Engineer: The target is a tetracyclin repressor-like C-terminal domain-containing protein from Micromonospora.

Its sequence: MSGLRPAALRAGNDLVDVLGDLLRGTSRLVAVPGETVPQRQDEFVARFVAGVGGDGGLVGDAVARRAARRAAEELLADDSPVTTALRTGEGSVRITGDLFCRIYRFFFGDIVAGYVDTAIAEGVPLAMSLAVPLDPTGLVASTVAAHVLDVLPDPCAEAASRPPRGGLLVETAHELLTRTVETALGTWEAQP

The starting minibinder: MTIFERTKRRLRELAARGDIEEVPRAVNRFIREHRDEIRRPENRPAYVDVMVVLAMILLRAAN

Backbone model:
């Protein structure tokens, strides 16, 4: 899969910056045009993807853009602070550290899911010609992603272990990115 | 031993020897030779298990 590790690192750095702005209340992603709430939500997602997903042309870049879009959609789920800000039109929002860390881990889990789907499709072309599903109902990708989520670094837990600078979540997340990508893409020692 | 269990064992053996390029080829052969058994709904969990093993091997080999 060409370019996946560099794309994951680049998108991860951008994700941490974008989530950091949301955490600090300085993000302009909720100050978007739109006459209706769905229109403002669509614009939020588009700008989030532009800021995180990049515009590279490799398969790894496409996986990263998919993960960015799904992370943005996850930020809008379940009456989140972001959805509330878009509904009221206030133009500012402050997410919690817990939401930051959940989206961080969700993003890399989805990168693994997208990679798995692509790798299987590239490696097993005969399945299509024989009408055999490569990943019935997404269970293969979701199973692999679940294993990855169990072992991904948690920036919140790491930041909490650094007492003099408990407010350094964004810096901690940046420092964890190499380990996060290595874990997501390379630590499958799991089953014999 | 079912064909699904034999296939998982074969994939793991190939990966342990470093024969990573042979892993997808073994899966393609498995699908070609056992298509009717794979398509039976009662075998779907076992088929998914094979594809998870494939996915884990490919993920590790790429990184």
């Amino acid at each position: 899969m060409s370019g996946l590790r560099p794309a994951a690192l680049r998108a991860g750095n951008d994700l941490v910056d974008v989530l950091g702005d949301l955490l600090r209340g300085t993000s302009r992603l909720v100050a978007v045009p739109g006459e209706t709430v769905p229109q403002r939500q669509d614009e939020f997602v588009a700008r989030f993807v532009a800021g995180v997903g990049g515009d590279g042309g490799l398969v790894g870049d496409a996986v990263a853009r998919r993960a960015a879009r799904r992370a943005a959609e996850e930020l809008l789920a379940d009456d989140s602070p972001v959805t509330t800000a878009l509904r009221t039109g206030e133009g500012s929002v402050r997410i919690t550290g817990d939401l930051f860390c959940r989206i961080y881990r969700f993003f890399f889990g989805d990168i693994v899911a997208g990679y798995v789907d692509t790798a299987i499709a590239e490696g097993v072309p005969l399945a299509m010609s024989l009408a055999v599903p490569l990943d019935p109902t997404g269970l293969v990708a979701s199973t692999v992603a679940a294993h990855v989520l169990d072992v991904l670094p948690d920036p919140c837990a790491e930041a909490a272990s650094r007492p003099p600078r408990g407010g350094l979540l964004v810096e901690t997340a940046h420092e964890l990115l190499t380990r996060t990508v290595e874990t997501a893409l390379g630590t499958w020692e799991a089953q014999p | 031993m079912t064909i699904f269990e034999r296939t998982k064992r074969r994939l793991r053996e190939l990966a342990a020897r470093g024969d990573i390029e042979e892993v997808p080829r073994a899966v393609n052969r498995f699908i070609r030779e056992h298509r009717d058994e794979i398509r039976r709904p009662e075998n779907r969990p076992a088929y998914v298990d094979v594809m998870v093993v494939l996915a884990m091997i490919l993920l590790r080999a790429a990184n």

Analyst: All structures and binding effects here come from computation rather than measurement.

Engineer: The first trial edits the binder with R39→H + R60→M. R39, in helix 2, touches target V132, while R60, in helix 3, forms a salt bridge with target E189. What happens?

Analyst: The predicted effect is strongly negative, and no reliable complex emerges. Methionine cannot keep the salt bridge, which may matter, though histidine could also be responsible. The starting design remains the current lead.

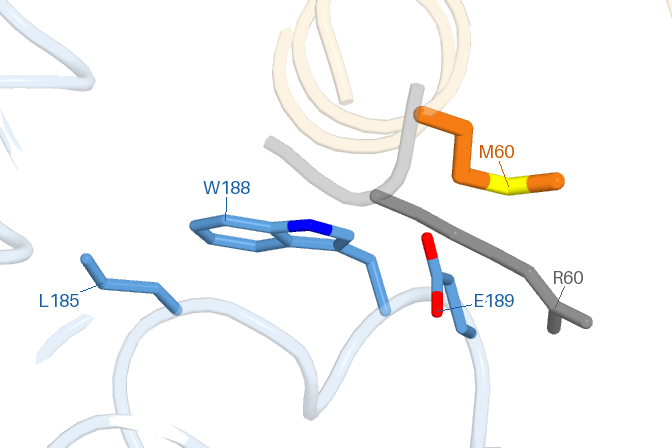
R60→M near target L185, W188 and E189, with the old side chain gray, the new one orange and target residues blue. Each close-up shows one of several predicted models, with close polar atoms joined by dashes; the text goes by what most predictions agree on, which may be fewer bonds.

Engineer: What about A55→G + M56→F in helix 3? A55 rests on target V116, and M56 on target H147 and W188.

Analyst: This is predicted to bind much better and becomes the current lead. F56 keeps both neighbors and adds target V144 and Q191. G55 only grazes target V116 and I120, while binder L54 and L58 now reach I120. The ring probably fills an aromatic-lined patch while glycine lets the helix approach closely, but their contributions cannot be separated.

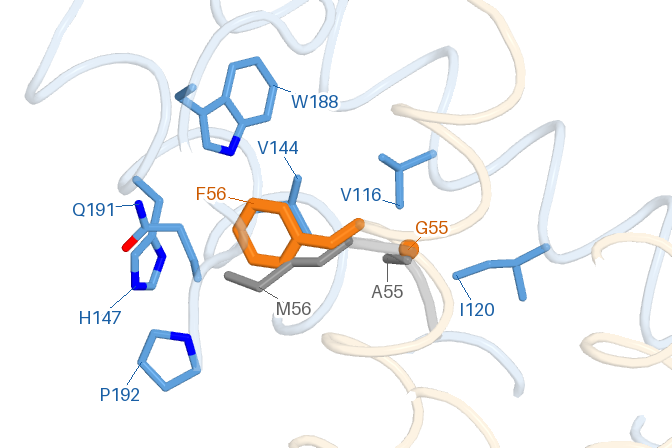
A55→G + M56→F with target V116, I120, V144, H147 and W188.

Engineer: Next is Y47→F + G55→A. Y47, in helix 3, contacts target V132 and P136 and hydrogen-bonds to the P133 backbone. G55 skims target V116 and I120.

Analyst: Predicted binding is much worse. F47 touches target V132 and L134 but loses the hydrogen bond, and A55 meets target V116 again. Either the missing hydroxyl or the restored methyl could be costly.

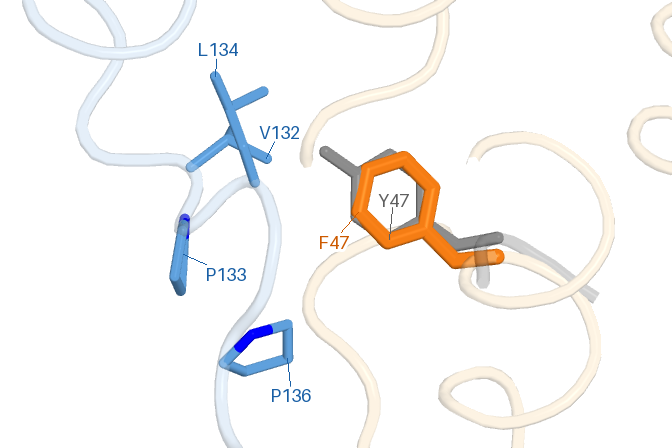
Y47→F beside target V132, P133, L134 and P136.

Engineer: And L54→E + L58→F? Both helix 3 leucines touch target I120, and L58 also meets target A119.

Analyst: The predicted effect is sharply negative, with no dependable binding arrangement. Glutamate may put a charge against a nonpolar surface, and phenylalanine may crowd it.

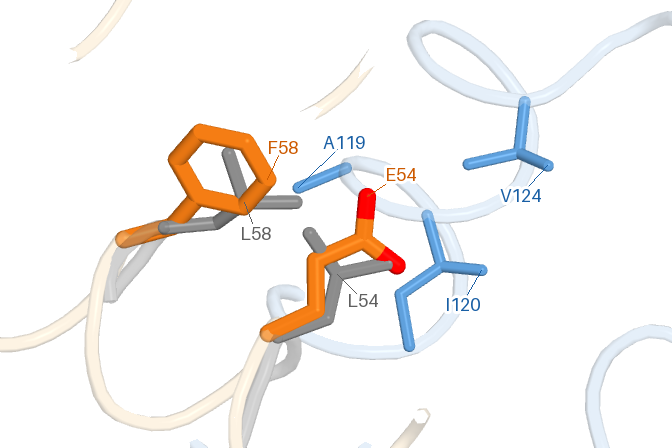
L54→E + L58→F, overlaid on the earlier pose, with target A119, I120 and V124.

Engineer: Consider N28→F + Y47→W. N28, in helix 2, hydrogen-bonds to the target backbone at G123 and L126 and contacts V124 and L126. Y47 binds the target's P133 backbone, between V132 and P136.

Analyst: The pair is predicted to bind far worse. W47 keeps its backbone bond, but F28 merely brushes target M128, and binder P24 and V27 lose their contacts. Removing asparagine's amide plausibly unseats this part of helix 2, though tryptophan's bulk may contribute.

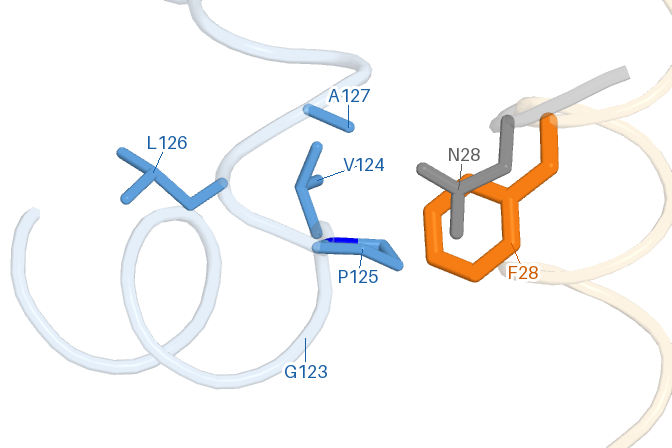
N28→F near target G123, V124 and L126.

Engineer: How does V27→M + R39→F fare in helix 2? V27 touches target V124, and R39 touches target V132.

Analyst: Much worse, in the predictions. Both replacements keep those partners, but binder N28 loses its bond to target G123, and binder I31 leaves target A127 and V132. The new shapes may displace neighboring residues.

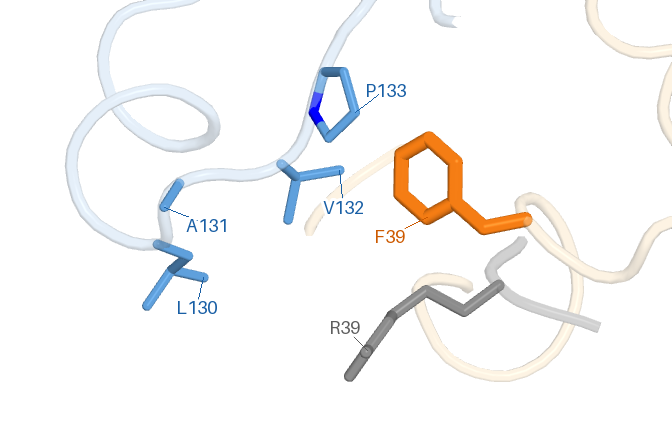
R39→F with target L130, A131, V132 and P133.

Engineer: What about R39→V + V52→H? R39 meets target V132, while V52, in helix 3, sits on target V140 and T143.

Analyst: The predicted effect is heavily negative, leaving the complex uncertain. A larger, polar histidine may fit poorly in valine's place, although R39 is lost too.

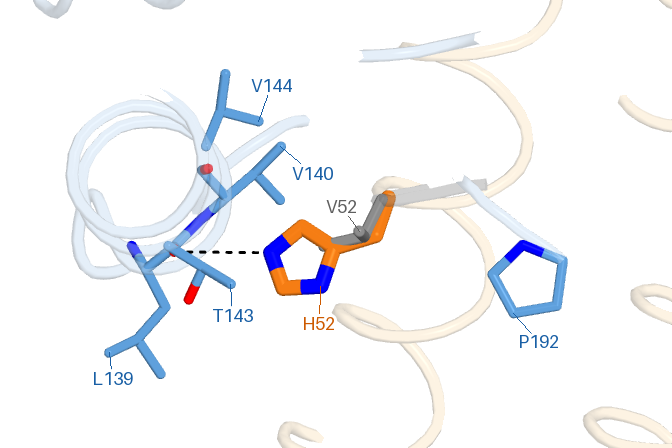
V52→H near target V140, T143 and V144.

Engineer: Now R44→Q + L54→Y, both in helix 3. R44 contacts target P136, and L54 contacts target I120.

Analyst: This is predicted to bind far worse. Q44 keeps target P136, and Y54 touches target I120 and V124, yet binder P24 loses target G123 and binder N28 loses target L126. Helix 2 may be disturbed, but neither edit is singled out.

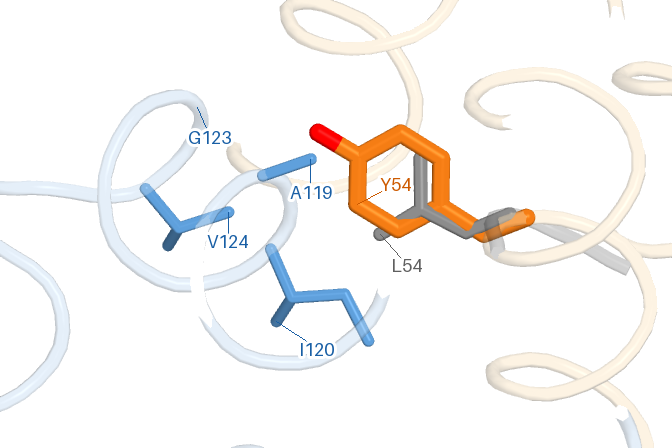
L54→Y with target A119, I120 and V124.

Engineer: And P24→K + R44→L? P24, in helix 2, lies against target G123, and R44 against target P136.

Analyst: The predicted effect is positive, making this the current lead. K24 keeps target G123, while L44 touches target P136 and L139. Binder V52 gains target V144, though binder N63 loses a backbone bond to target L185. Leucine probably suits this nonpolar patch better than arginine, but lysine may share the credit.

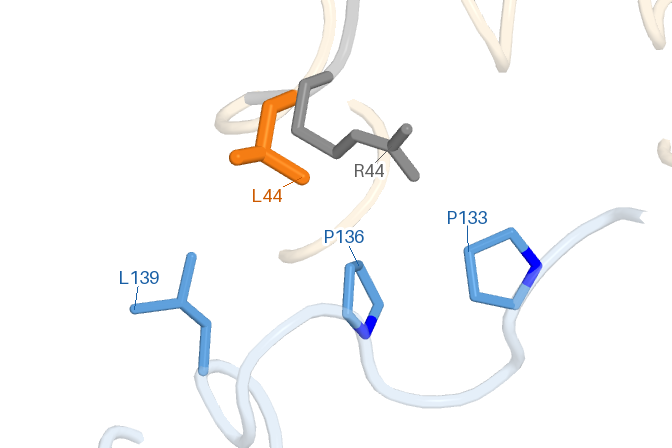
R44→L beside target P133, P136 and L139.

Engineer: Next comes R35→L + L54→Y. R35, in helix 2, rests on target L130 and V132, and L54 on target I120.

Analyst: Predicted binding is essentially unchanged, so the current lead stays. L35 keeps only target V132, and Y54 keeps I120. Binder R39 and Y47 gain backbone bonds as other packing disappears, perhaps balancing out. Tyrosine at 54 therefore seems tolerable here, which casts suspicion on R44→Q in the earlier pairing.

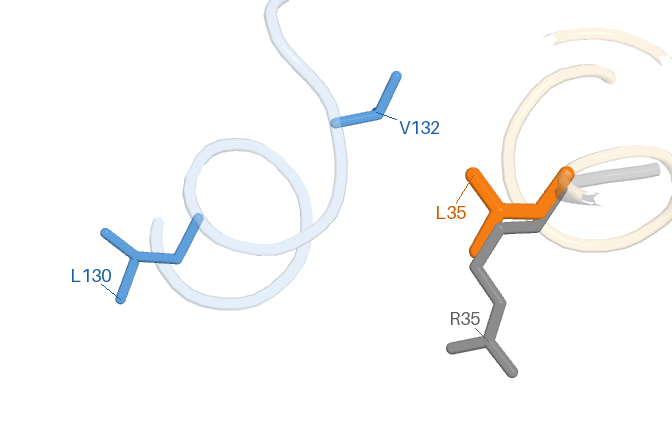
R35→L with target L130 and V132.

Engineer: What if the pair is K24→N + R35→L? K24 touches target G123, and R35 touches target L130 and V132.

Analyst: The predicted effect is about neutral, and neither edit is kept. N24 has only faint contact with target G123, while L35 meets target A131 and V132. Leucine may stand in for the nonpolar stem of arginine.

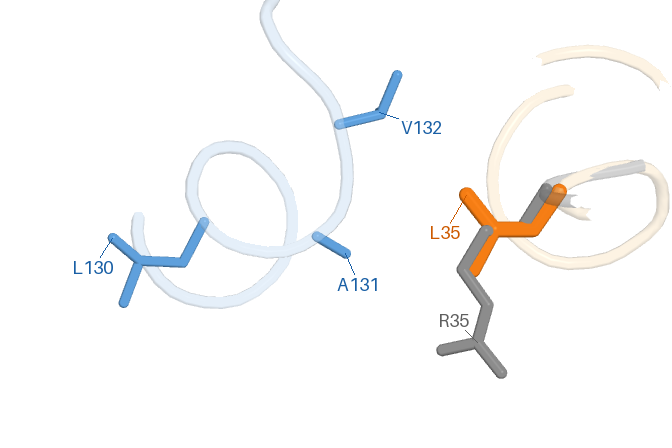
R35→L with target L130, A131 and V132.

Engineer: How about Y47→H + L59→K? Y47 bonds to the target's P133 backbone and touches P136. L59, late in helix 3, nestles against target Y115 and L185.

Analyst: That is predicted to bind much worse, with no trustworthy placement. Lysine would bring charge into a hydrophobic contact, and the shorter histidine may miss the backbone.

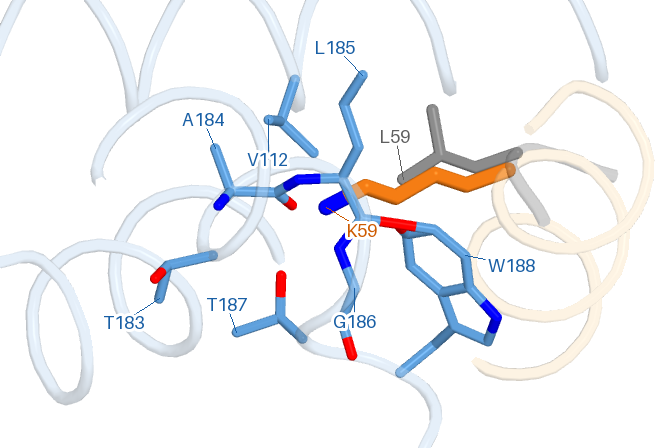
L59→K, overlaid on the earlier pose, near target V112, L185 and W188.

Engineer: Then K24→R + I38→A, in helix 2. K24 contacts target G123, while I38 just brushes target V132.

Analyst: The predicted effect is negative. R24 keeps target G123, but A38 has no lasting target contact. Binder N28 loses its bond to G123, and binder I31 and L44 lose packing. Isoleucine may support the surrounding structure, though the contacts leave the cause unclear.

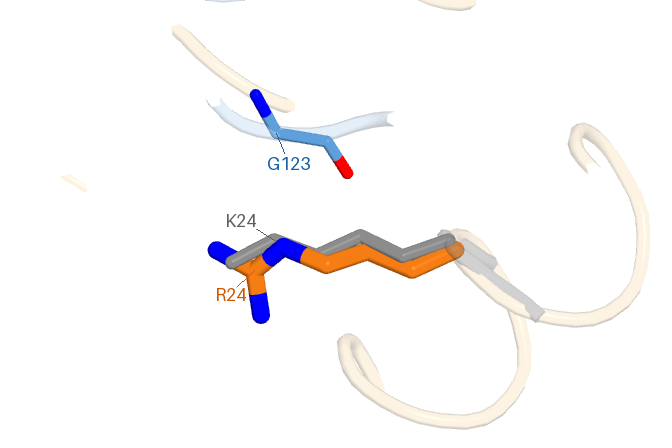
K24→R beside target G123.

Engineer: What comes of R35→V + G55→S? R35 lies on target L130 and V132, and G55 lightly touches target V116 and I120.

Analyst: Predicted binding drops steeply. V35 keeps both partners and S55 presses on target V116, so lost contacts do not explain it. Even a small side chain at 55 may obstruct close approach, although valine is also a poorer helix former than arginine.

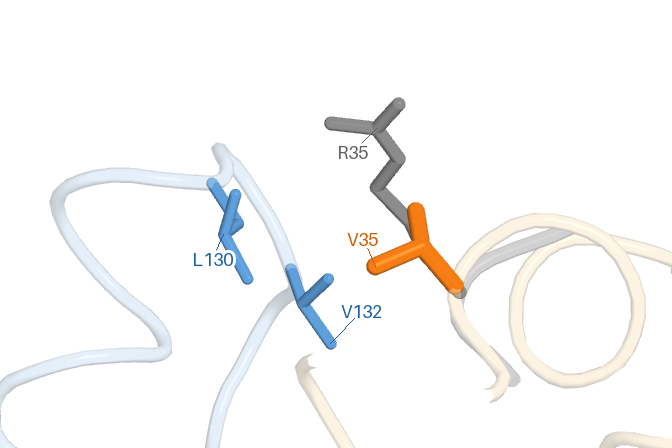
R35→V with target L130 and V132.

Engineer: And R39→K + G55→L? R39 now only skims target L130, A131 and V132, as G55 does target V116 and I120.

Analyst: This is predicted to bind far worse, and no credible complex forms. Crowding by leucine seems likely, consistent with the alanine and serine trials, though each included another edit.

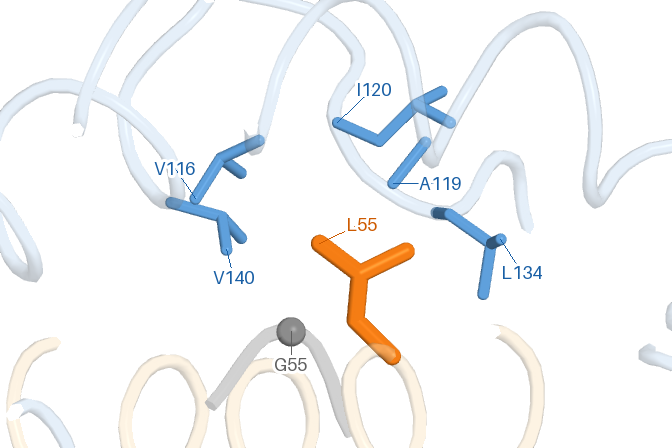
G55→L among target V116, A119, I120 and V140.

Engineer: Take L59→D + A62→L, at the end of helix 3. L59 contacts target Y115 and L185, and A62 contacts target M1 and Y115.

Analyst: The predicted effect is strongly negative, with the binder's position unresolved. Aspartate, like lysine, probably suits this hydrophobic site poorly, and leucine may be too large at 62.

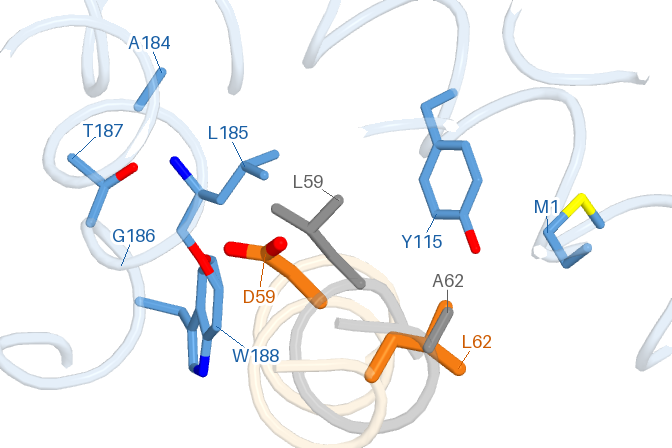
L59→D + A62→L, overlaid on the earlier pose, with target M1, Y115 and L185.

Engineer: What about M51→F + V52→L in helix 3? Both old residues touch target V140, and V52 also meets target T143 and V144.

Analyst: Predicted binding is much worse, again without a reliable complex. Both replacements are hydrophobic, so the likelier problem is excess bulk against the target helix.

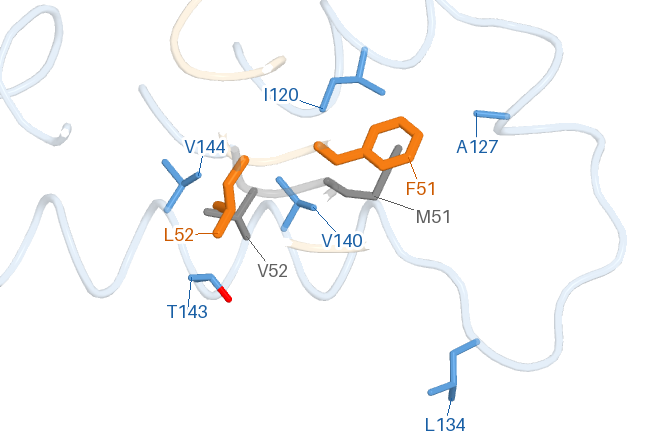
M51→F + V52→L near target I120, V140, T143 and V144.

Engineer: Which design is best overall?

Analyst: The current lead, carrying P24→K + R44→L + A55→G + M56→F. It is predicted to bind far better than the start, with a confidently modelled interface.

Its sequence: MTIFERTKRRLRELAARGDIEEVKRAVNRFIREHRDEIRRPENLPAYVDVMVVLGFILLRAAN

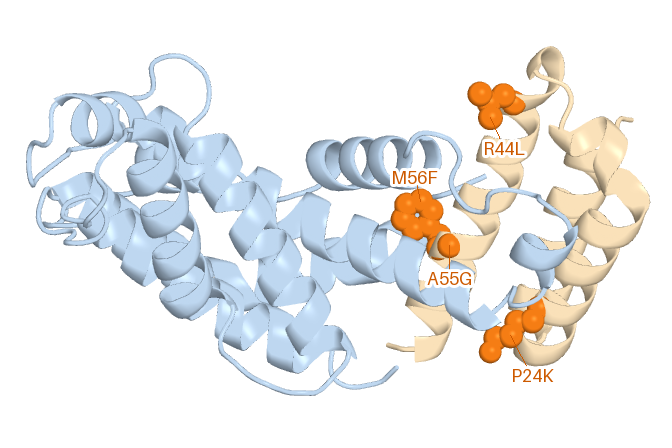
The final complex, with the target pale blue, the binder pale orange and side chains that differ from the start as orange spheres.

Engineer: So what does this target want from a binder?

Analyst: The predictions favor a closely fitted, largely nonpolar helix 3, with the caveat that every edit came paired. Binder F56 supplies an aromatic ring against target V144, H147 and W188, while G55 leaves room near target V116 and I120. Binder L44, V48, M51 and V52 offer modestly sized hydrophobic side chains to the target surface from P136 to V144. Binder L54 and L58 cover target I120, and binder L59 and A62 meet target Y115.

The favored design also hydrogen-bonds to the target backbone, through binder N28 to G123, Y47 to P133 and R12 to P192. In helix 2, binder V27 and I31 add nonpolar packing, while positions 24 and 35 appear to allow some variation.

The predictions argue against any side chain at binder position 55, extra bulk at 51 and 52, charge at 54 or 59, and giving up the hydrogen-bonding groups at 28 and 47. Keeping R39 also looks prudent, since every pair replacing it is predicted to bind much worse.